# Editing a nanobody against a plant ubiquitin-like domain

The target, a ubiquitin-like domain-containing protein from land plants: MAMYIRVKRDKATYFIQCDPTEKVLEIKQKLHVLIDKPVNDQRLFLMPNGEVLDDSKSLADQKVENDAVVALTLRKG

The starting binder, a 114-residue nanobody: QVQLVESGGGLVQVGGSLRLSCVVSGSDFEDSIMGWYRQAPGKRREMVADIFSSGFTLYAGSVKGRFTISRDNAKKTSYLQMNNVKPEDTGVYYCRLLESDKYWGQGTQVTVSS

Folding the sequences together gives this model.
Amino acid sequence: MAMYIRVKRDKATYFIQCDPTEKVLEIKQKLHVLIDKPVNDQRLFLMPNGEVLDDSKSLADQKVENDAVVALTLRKG
Amino acid sequence: QVQLVESGGGLVQVGGSLRLSCVVSGSDFEDSIMGWYRQAPGKRREMVADIFSSGFTLYAGSVKGRFTISRDNAKKTSYLQMNNVKPEDTGVYYCRLLESDKYWGQGTQVTVSS
Repeated sequence: MAMYIRVKRDKATYFIQCDPTEKVLEIKQKLHVLIDKPVNDQRLFLMPNGEVLDDSKSLADQKVENDAVVALTLRKG
Repeated sequence: QVQLVESGGGLVQVGGSLRLSCVVSGSDFEDSIMGWYRQAPGKRREMVADIFSSGFTLYAGSVKGRFTISRDNAKKTSYLQMNNVKPEDTGVYYCRLLESDKYWGQGTQVTVSS
């Protein structure tokens, strides 16, 4: 079942096509390709509550729904 | 190190207004998400509002239209303007920063009296 999430960083929004069974790591790998930021530098938070998304769990397991807002921040240094 | 300091809490009458401030130090504040949360006695901490560095905002349904979150990036400060307050708005209000990690302030008490 296809879905989309809205990954927001600064002033940019990336619409990421995905499947609920995908792990968050796979989302980070798509972002690596799209914005050239390594997976290990990425932190993803499910908004509005700011829950940290676990790389090893699926979107569905973490209650990430279609059209969800996901904040992306990057490790510094 | 990152520190968040809330201020502006206090006693406010039902229907009144109060403005909370959160000053951030130890962070460049850019590319960050600020938020305000609250916790009433015996209840779980709940989201109130979020604001992205871009100005994009999210609000809990219970405060939409009454509260306004804002930020001043030059001052590394977030504000929560609370208007038309209700008794259920009573609680400890915490600011929160999402950057490289999640950081919390110490909280400021807001008490709404009749």

The target site combines strands bearing basic Lys8, Arg9 and Arg43 and nonpolar Phe45, Val69 and Ala71 with loops around Asp10, Met47 and Lys76. Nanobody numbering is sequential, not an antibody scheme.

All complexes here are models, and all binding outcomes are predictions drawn from them. Each mutant edits the reference, the best design so far, which is initially the starting binder.

## Mutant 1

What follows from changing phenylalanine 56 to isoleucine and arginine 96 to lysine?

Result: Predicted affinity is far lower. In the reference, CDR2's Phe56 rests against target Lys8, while CDR3's Arg96 grazes the target's Met47 loop. The mutant has no reliable pose, so neither edit can be singled out.

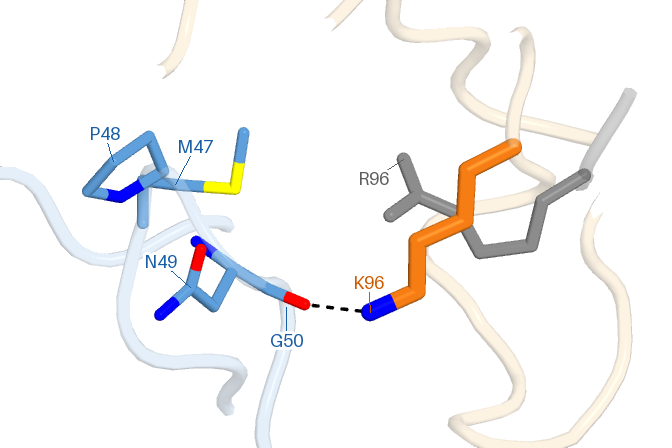
Arginine 96 to lysine beside target Met47 to Gly50, with old side chains gray, new ones orange and target residues blue. Here and below, any dashes link polar atoms that lie close in one sampled model; the discussion ignores those that don't recur across predictions.

## Mutant 2

How do isoleucine 33 to phenylalanine and phenylalanine 52 to arginine fare?

Result: The mutant underperforms badly in silico and lacks a dependable pose. CDR1's Ile33 originally contacts target Ala71, and CDR2's Phe52 meets target Lys8, Met47 and Ala71. Arginine may suit that largely nonpolar, lysine-flanked patch poorly, and a ring at 33 may crowd it.

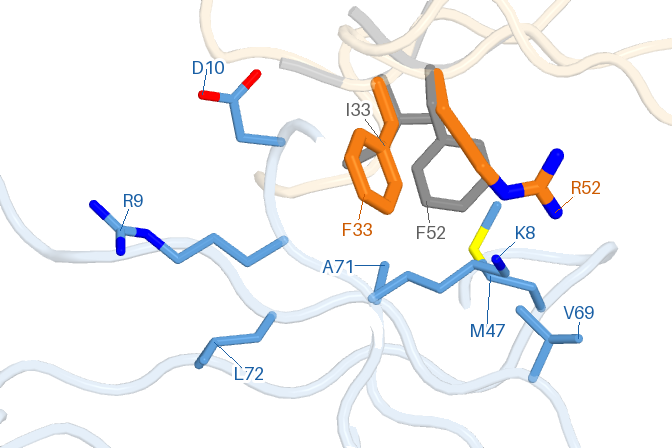
Phenylalanine 52 to arginine and isoleucine 33 to phenylalanine, overlaid on the earlier pose near target Lys8, Met47 and Ala71.

## Mutant 3

What do aspartate 101 to leucine and lysine 102 to arginine do in CDR3?

Result: Computed binding goes down. The reference's Asp101 brushes target Arg43, and Lys102 hydrogen-bonds to target Gly50's backbone. Losing an acid near arginine could matter, but the new pose is too uncertain to tell.

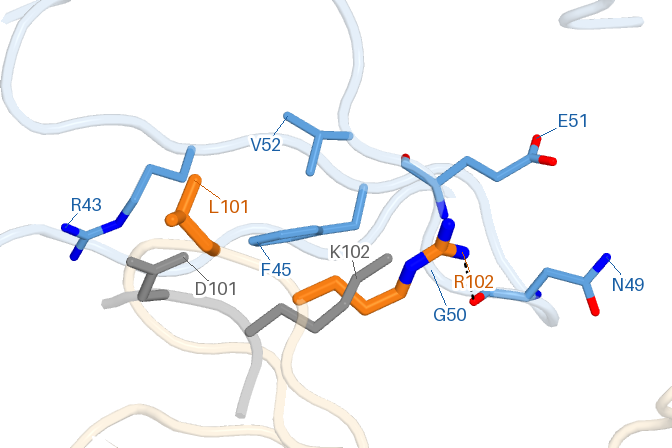
Lysine 102 to arginine and aspartate 101 to leucine near target Arg43 and Gly50.

## Mutant 4

What happens with isoleucine 33 to proline and serine 54 to glycine?

Result: This pair is far inferior by the score. Ile33's contact with target Ala71 and Ser54's with target Lys11 give way to an unresolved pose. Proline restricts a backbone and glycine loosens it, so either could reshape its loop.

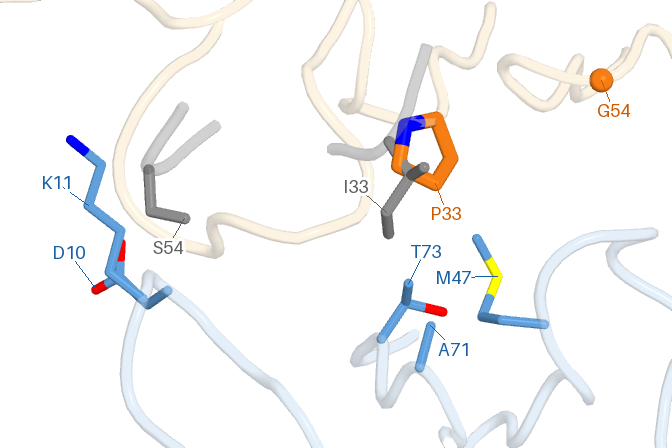
Isoleucine 33 to proline and serine 54 to glycine near target Lys11 and Ala71.

## Mutant 5

Where do arginine 96 to glycine and aspartate 101 to phenylalanine lead?

Result: Computed binding drops sharply, and no trustworthy pose emerges. Both original residues only skim the target, at its Met47 loop and Arg43 respectively, so their contacts hardly explain the loss. They may support CDR3's shape.

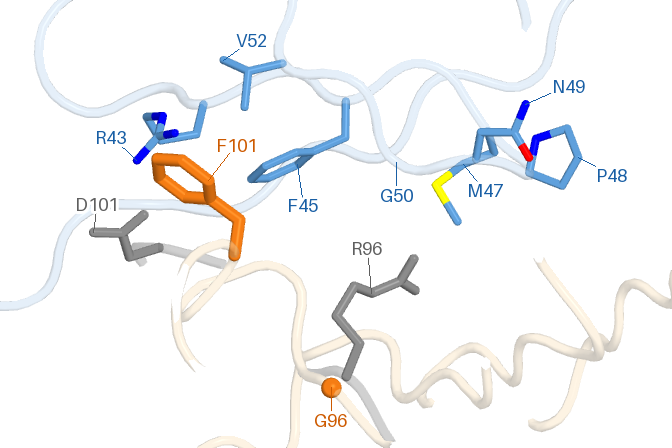
Aspartate 101 to phenylalanine and arginine 96 to glycine, overlaid on the earlier pose near target Arg43 and Asn49.

## Mutant 6

How does the binder respond to aspartate 31 to glutamate and serine 54 to threonine?

Result: Predicted affinity is much lower, with no settled pose. In the reference, CDR1's Asp31 forms a salt bridge with target Arg9, and Ser54 touches target Lys11. Each edit adds just one carbon, suggesting tight geometry at one position or both.

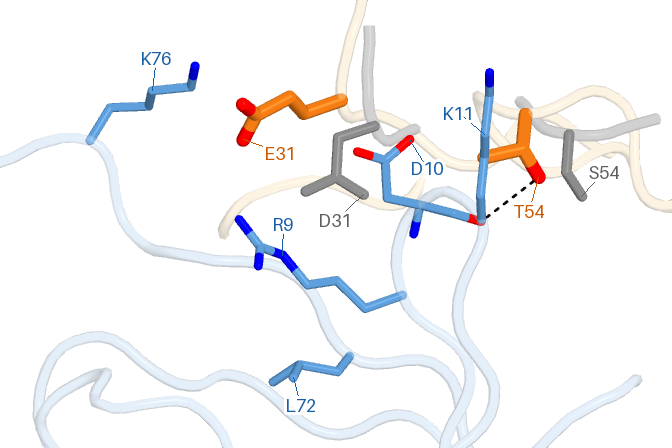
Aspartate 31 to glutamate and serine 54 to threonine near target Arg9 and Lys11.

## Mutant 7

What comes of phenylalanine 56 to valine and serine 100 to alanine?

Result: The mutant underperforms heavily in silico and cannot be placed reliably. Ser100 bonds to target Arg43 through backbone, which alanine could also do. Suspicion therefore falls on losing Phe56's ring against target Lys8.

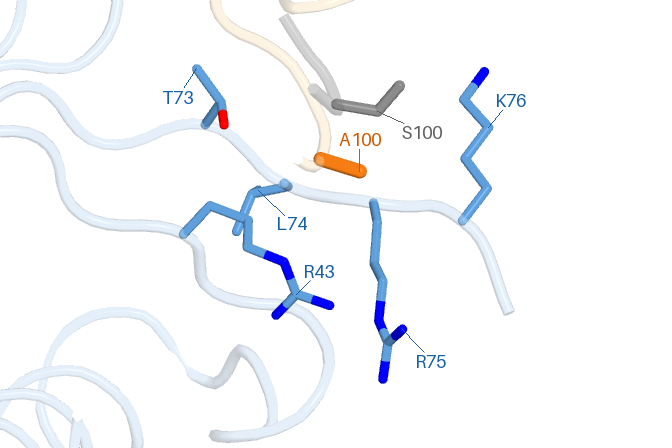
Serine 100 to alanine near target Arg43 and Arg75.

## Mutant 8

How do isoleucine 33 to leucine and serine 54 to proline compare with the reference?

Result: They are inferior by the score, and the pose is uncertain. Leucine moves the branch point of the side chain facing target Ala71, while proline stiffens the loop beside target Lys11. Either might disturb the fit.

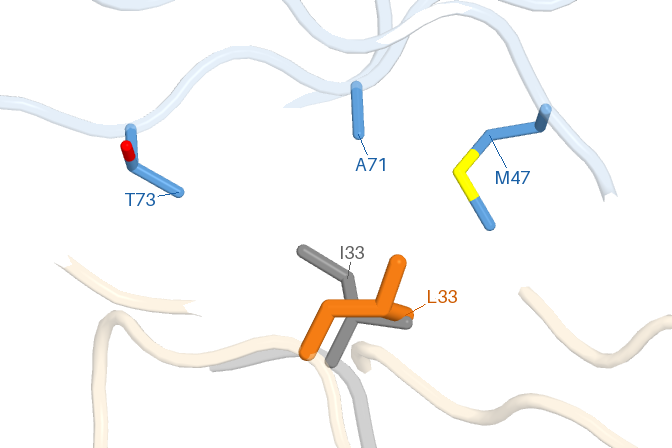
Isoleucine 33 to leucine near target Met47, Ala71 and Thr73.

## Mutant 9

What is the effect of serine 54 to glycine and serine 100 to aspartate?

Result: Computed binding goes up, making this the new reference. Gly54 trades serine's contact with target Lys11 for a backbone hydrogen bond to target Asp10. Asp100 keeps the backbone bond to target Arg43 and adds negative charge to a basic neighborhood. Glycine's acceptability here implicates proline in mutant 4.

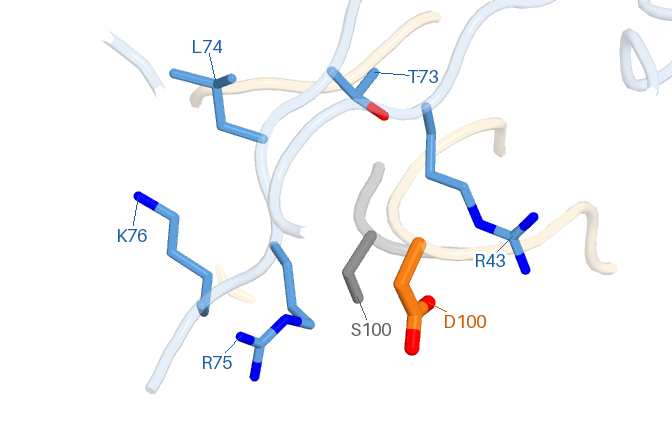
Serine 100 to aspartate near target Arg43, Arg75 and Lys76.

## Mutant 10

What do phenylalanine 52 to valine and leucine 98 to lysine bring?

Result: Predicted affinity falls steeply, leaving no credible pose. Valine probably covers too little of Phe52's patch. Lysine puts charge where CDR3's Leu98 lies against nonpolar target Phe45 and Met47, another likely cost.

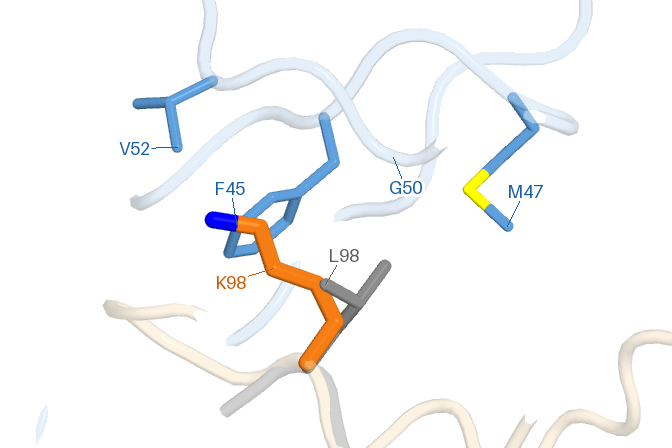
Leucine 98 to lysine, overlaid on the earlier pose near target Phe45 and Met47.

## Mutant 11

How do phenylalanine 56 to methionine and leucine 98 to threonine perform?

Result: They greatly underperform in silico. The binder adopts a different pose: residue 56 moves from target Lys8 to target Met47, and residue 98 leaves target Phe45 and Met47 to graze target Leu74. The original hydrophobic side chains may anchor the orientation.

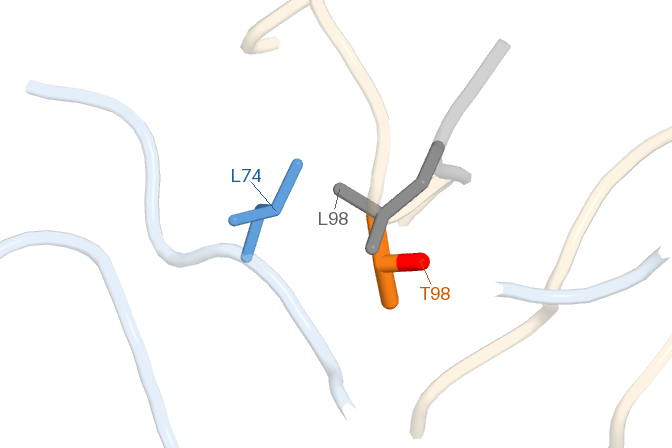
Leucine 98 to threonine near target Leu74, with the old binder overlaid on the new pose.

## Mutant 12

What follows from aspartate 31 to serine and phenylalanine 52 to leucine?

Result: Computed binding goes far down, without a convincing pose. Serine cannot reproduce Asp31's salt bridge to target Arg9, and leucine lacks the flat ring that meets target Lys8, Met47 and Ala71. Both losses could contribute.

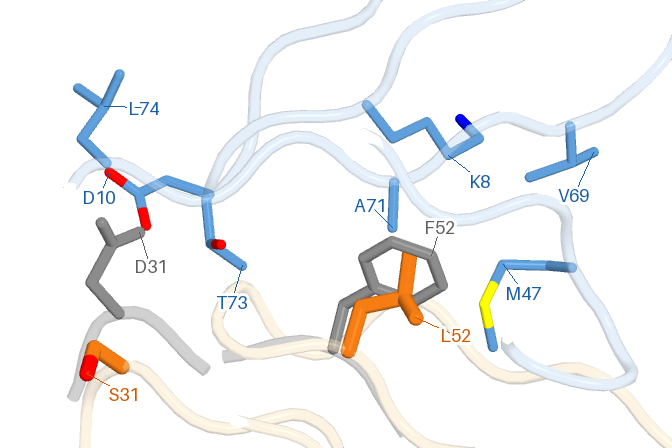
Phenylalanine 52 to leucine and aspartate 31 to serine near target Lys8, Met47 and Ala71.

## Mutant 13

What happens with leucine 58 to methionine and lysine 102 to proline?

Result: The mutant is superior by the score and becomes the reference. CDR2's Met58 extends leucine's contact with target Pro48 to target Met47 and Val69. Pro102 nestles against target Val52, whereas lysine by now only skims target Gly50 and Glu51. Both plausibly add nonpolar packing.

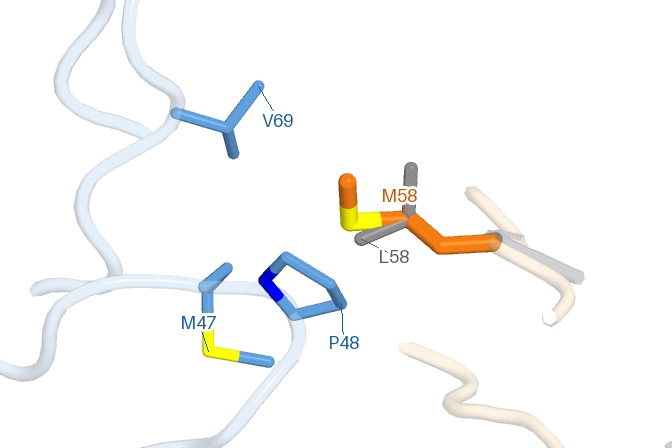
Leucine 58 to methionine near target Met47, Pro48 and Val69.

## Mutant 14

How do aspartate 50 to serine and aspartate 101 to serine fare?

Result: Predicted affinity is lower. Ser50 retains little of aspartate's packing against target Met47, and Ser101 loses the salt bridge Asp101 now makes with target Arg43. Hydrogen bonds to target Asp10 and Thr73 also vanish, and gains elsewhere apparently fail to compensate.

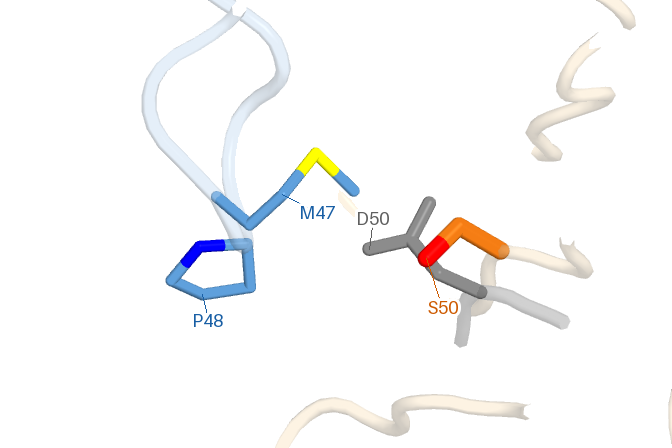
Aspartate 50 to serine near target Met47 and Pro48.

## Mutant 15

What do serine 27 to tyrosine and isoleucine 33 to valine do in CDR1?

Result: The pair outperforms in silico and is carried forward. Neither residue at 27 holds a steady target contact, and Val33 gives up target Ala71, merely brushing target Met47. The benefit may be indirect: binder Glu99 gains a salt bridge to target Arg43, and binder Asp31 switches from target Arg9 to Lys76.

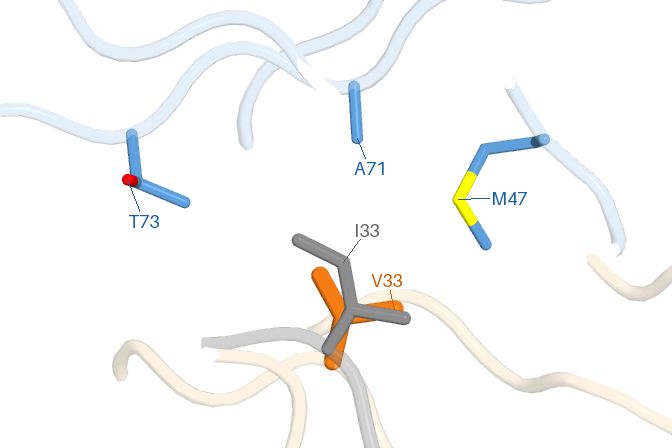
Isoleucine 33 to valine near target Met47, Ala71 and Thr73.

## Mutant 16

Where do tyrosine 27 to serine and aspartate 100 to arginine lead?

Result: Computed binding goes down. Residue 27 still has no steady target contact. The reference's Asp100 forms salt bridges with target Arg43 and Arg75, whereas Arg100 makes only a backbone bond to Arg43. Binder Glu99 loses its bridge too, consistent with positive charge being unwelcome here.

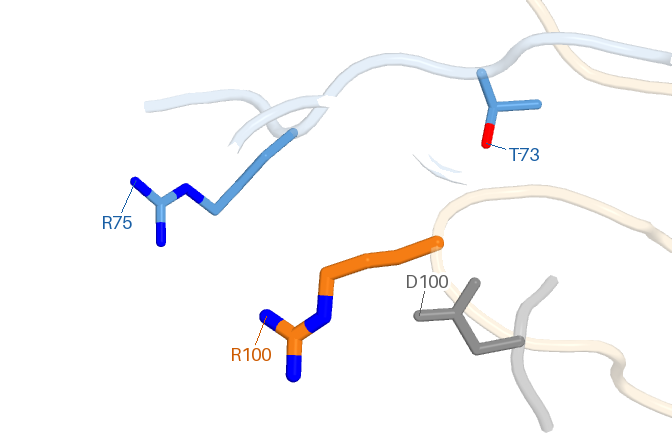
Aspartate 100 to arginine near target Thr73 and Arg75, with the old binder overlaid on the new pose.

## Mutant 17

What comes of arginine 96 to asparagine and glutamate 99 to aspartate?

Result: The mutant is inferior by the score. Asn96 loses arginine's hydrogen bond to target Asn49's backbone, probably for lack of reach. Asp99 keeps the salt bridge to target Arg43, but binder Asp100 loses its own, and binder Asp31 approaches the like charge of target Asp10.

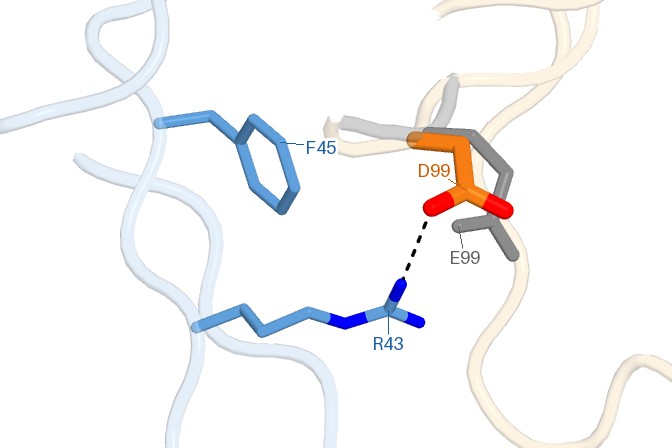
Glutamate 99 to aspartate near target Arg43 and Phe45.

## Mutant 18

How do phenylalanine 52 to tryptophan and serine 53 to tyrosine perform?

Result: Predicted affinity is higher, and both edits are kept. Trp52 retains phenylalanine's contacts, adds target Arg9 and Val69, and hydrogen-bonds to target Lys8's backbone. Tyr53, like serine, only grazes target Asp10, so the larger ring at 52 is the likelier contributor. Binder Asp28 and Glu30 also gain backbone bonds to target Lys76.

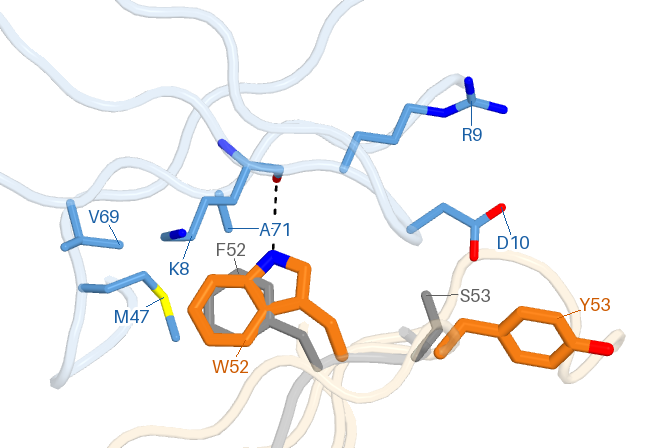
Phenylalanine 52 to tryptophan and serine 53 to tyrosine near target Lys8, Arg9, Asp10 and Val69.

## What this target wants

Mutant 18 is the overall best, with a confidently modelled interface and far higher predicted affinity than the start. It carries Tyr27, Val33, Trp52, Tyr53, Gly54, Met58, Asp100 and Pro102.

Its sequence: QVQLVESGGGLVQVGGSLRLSCVVSGYDFEDSVMGWYRQAPGKRREMVADIWYGGFTMYAGSVKGRFTISRDNAKKTSYLQMNNVKPEDTGVYYCRLLEDDPYWGQGTQVTVSS

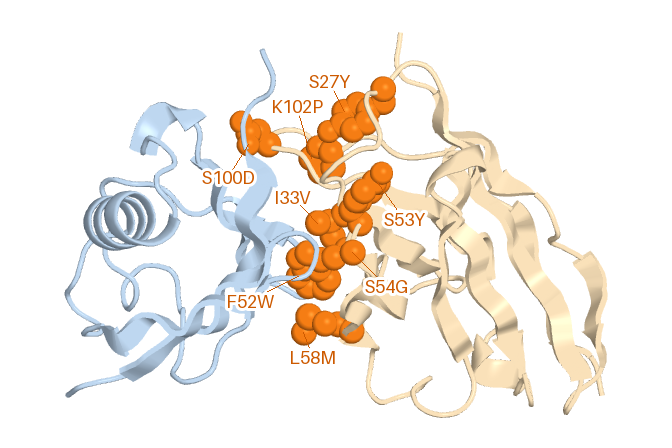
The final complex, with the target pale blue, the binder pale orange and side chains changed from the start as orange spheres.

Because every mutant pairs two edits, preferences at single positions are inferences. The predictions favor a hydrophobic core on the binder: a large aromatic at 52 over target Lys8, Met47, Val69 and Ala71, phenylalanine at 56 against target Lys8, methionine at 58 against target Pro48 and Val69, and leucine at 98 against target Phe45.

Around that core, they favor acids at binder positions 31, 99 and 100, facing target Arg9, Arg43 and Arg75. Binder Arg96 and Gly54 supply hydrogen bonds to target Asn49 and Asp10, and position 33 seems best kept small and branched like valine.

The models argue against replacing the rings at 52 and 56 with nonaromatic side chains, making 98 polar, shortening 96, removing the acid at 101, or placing positive charge at 100.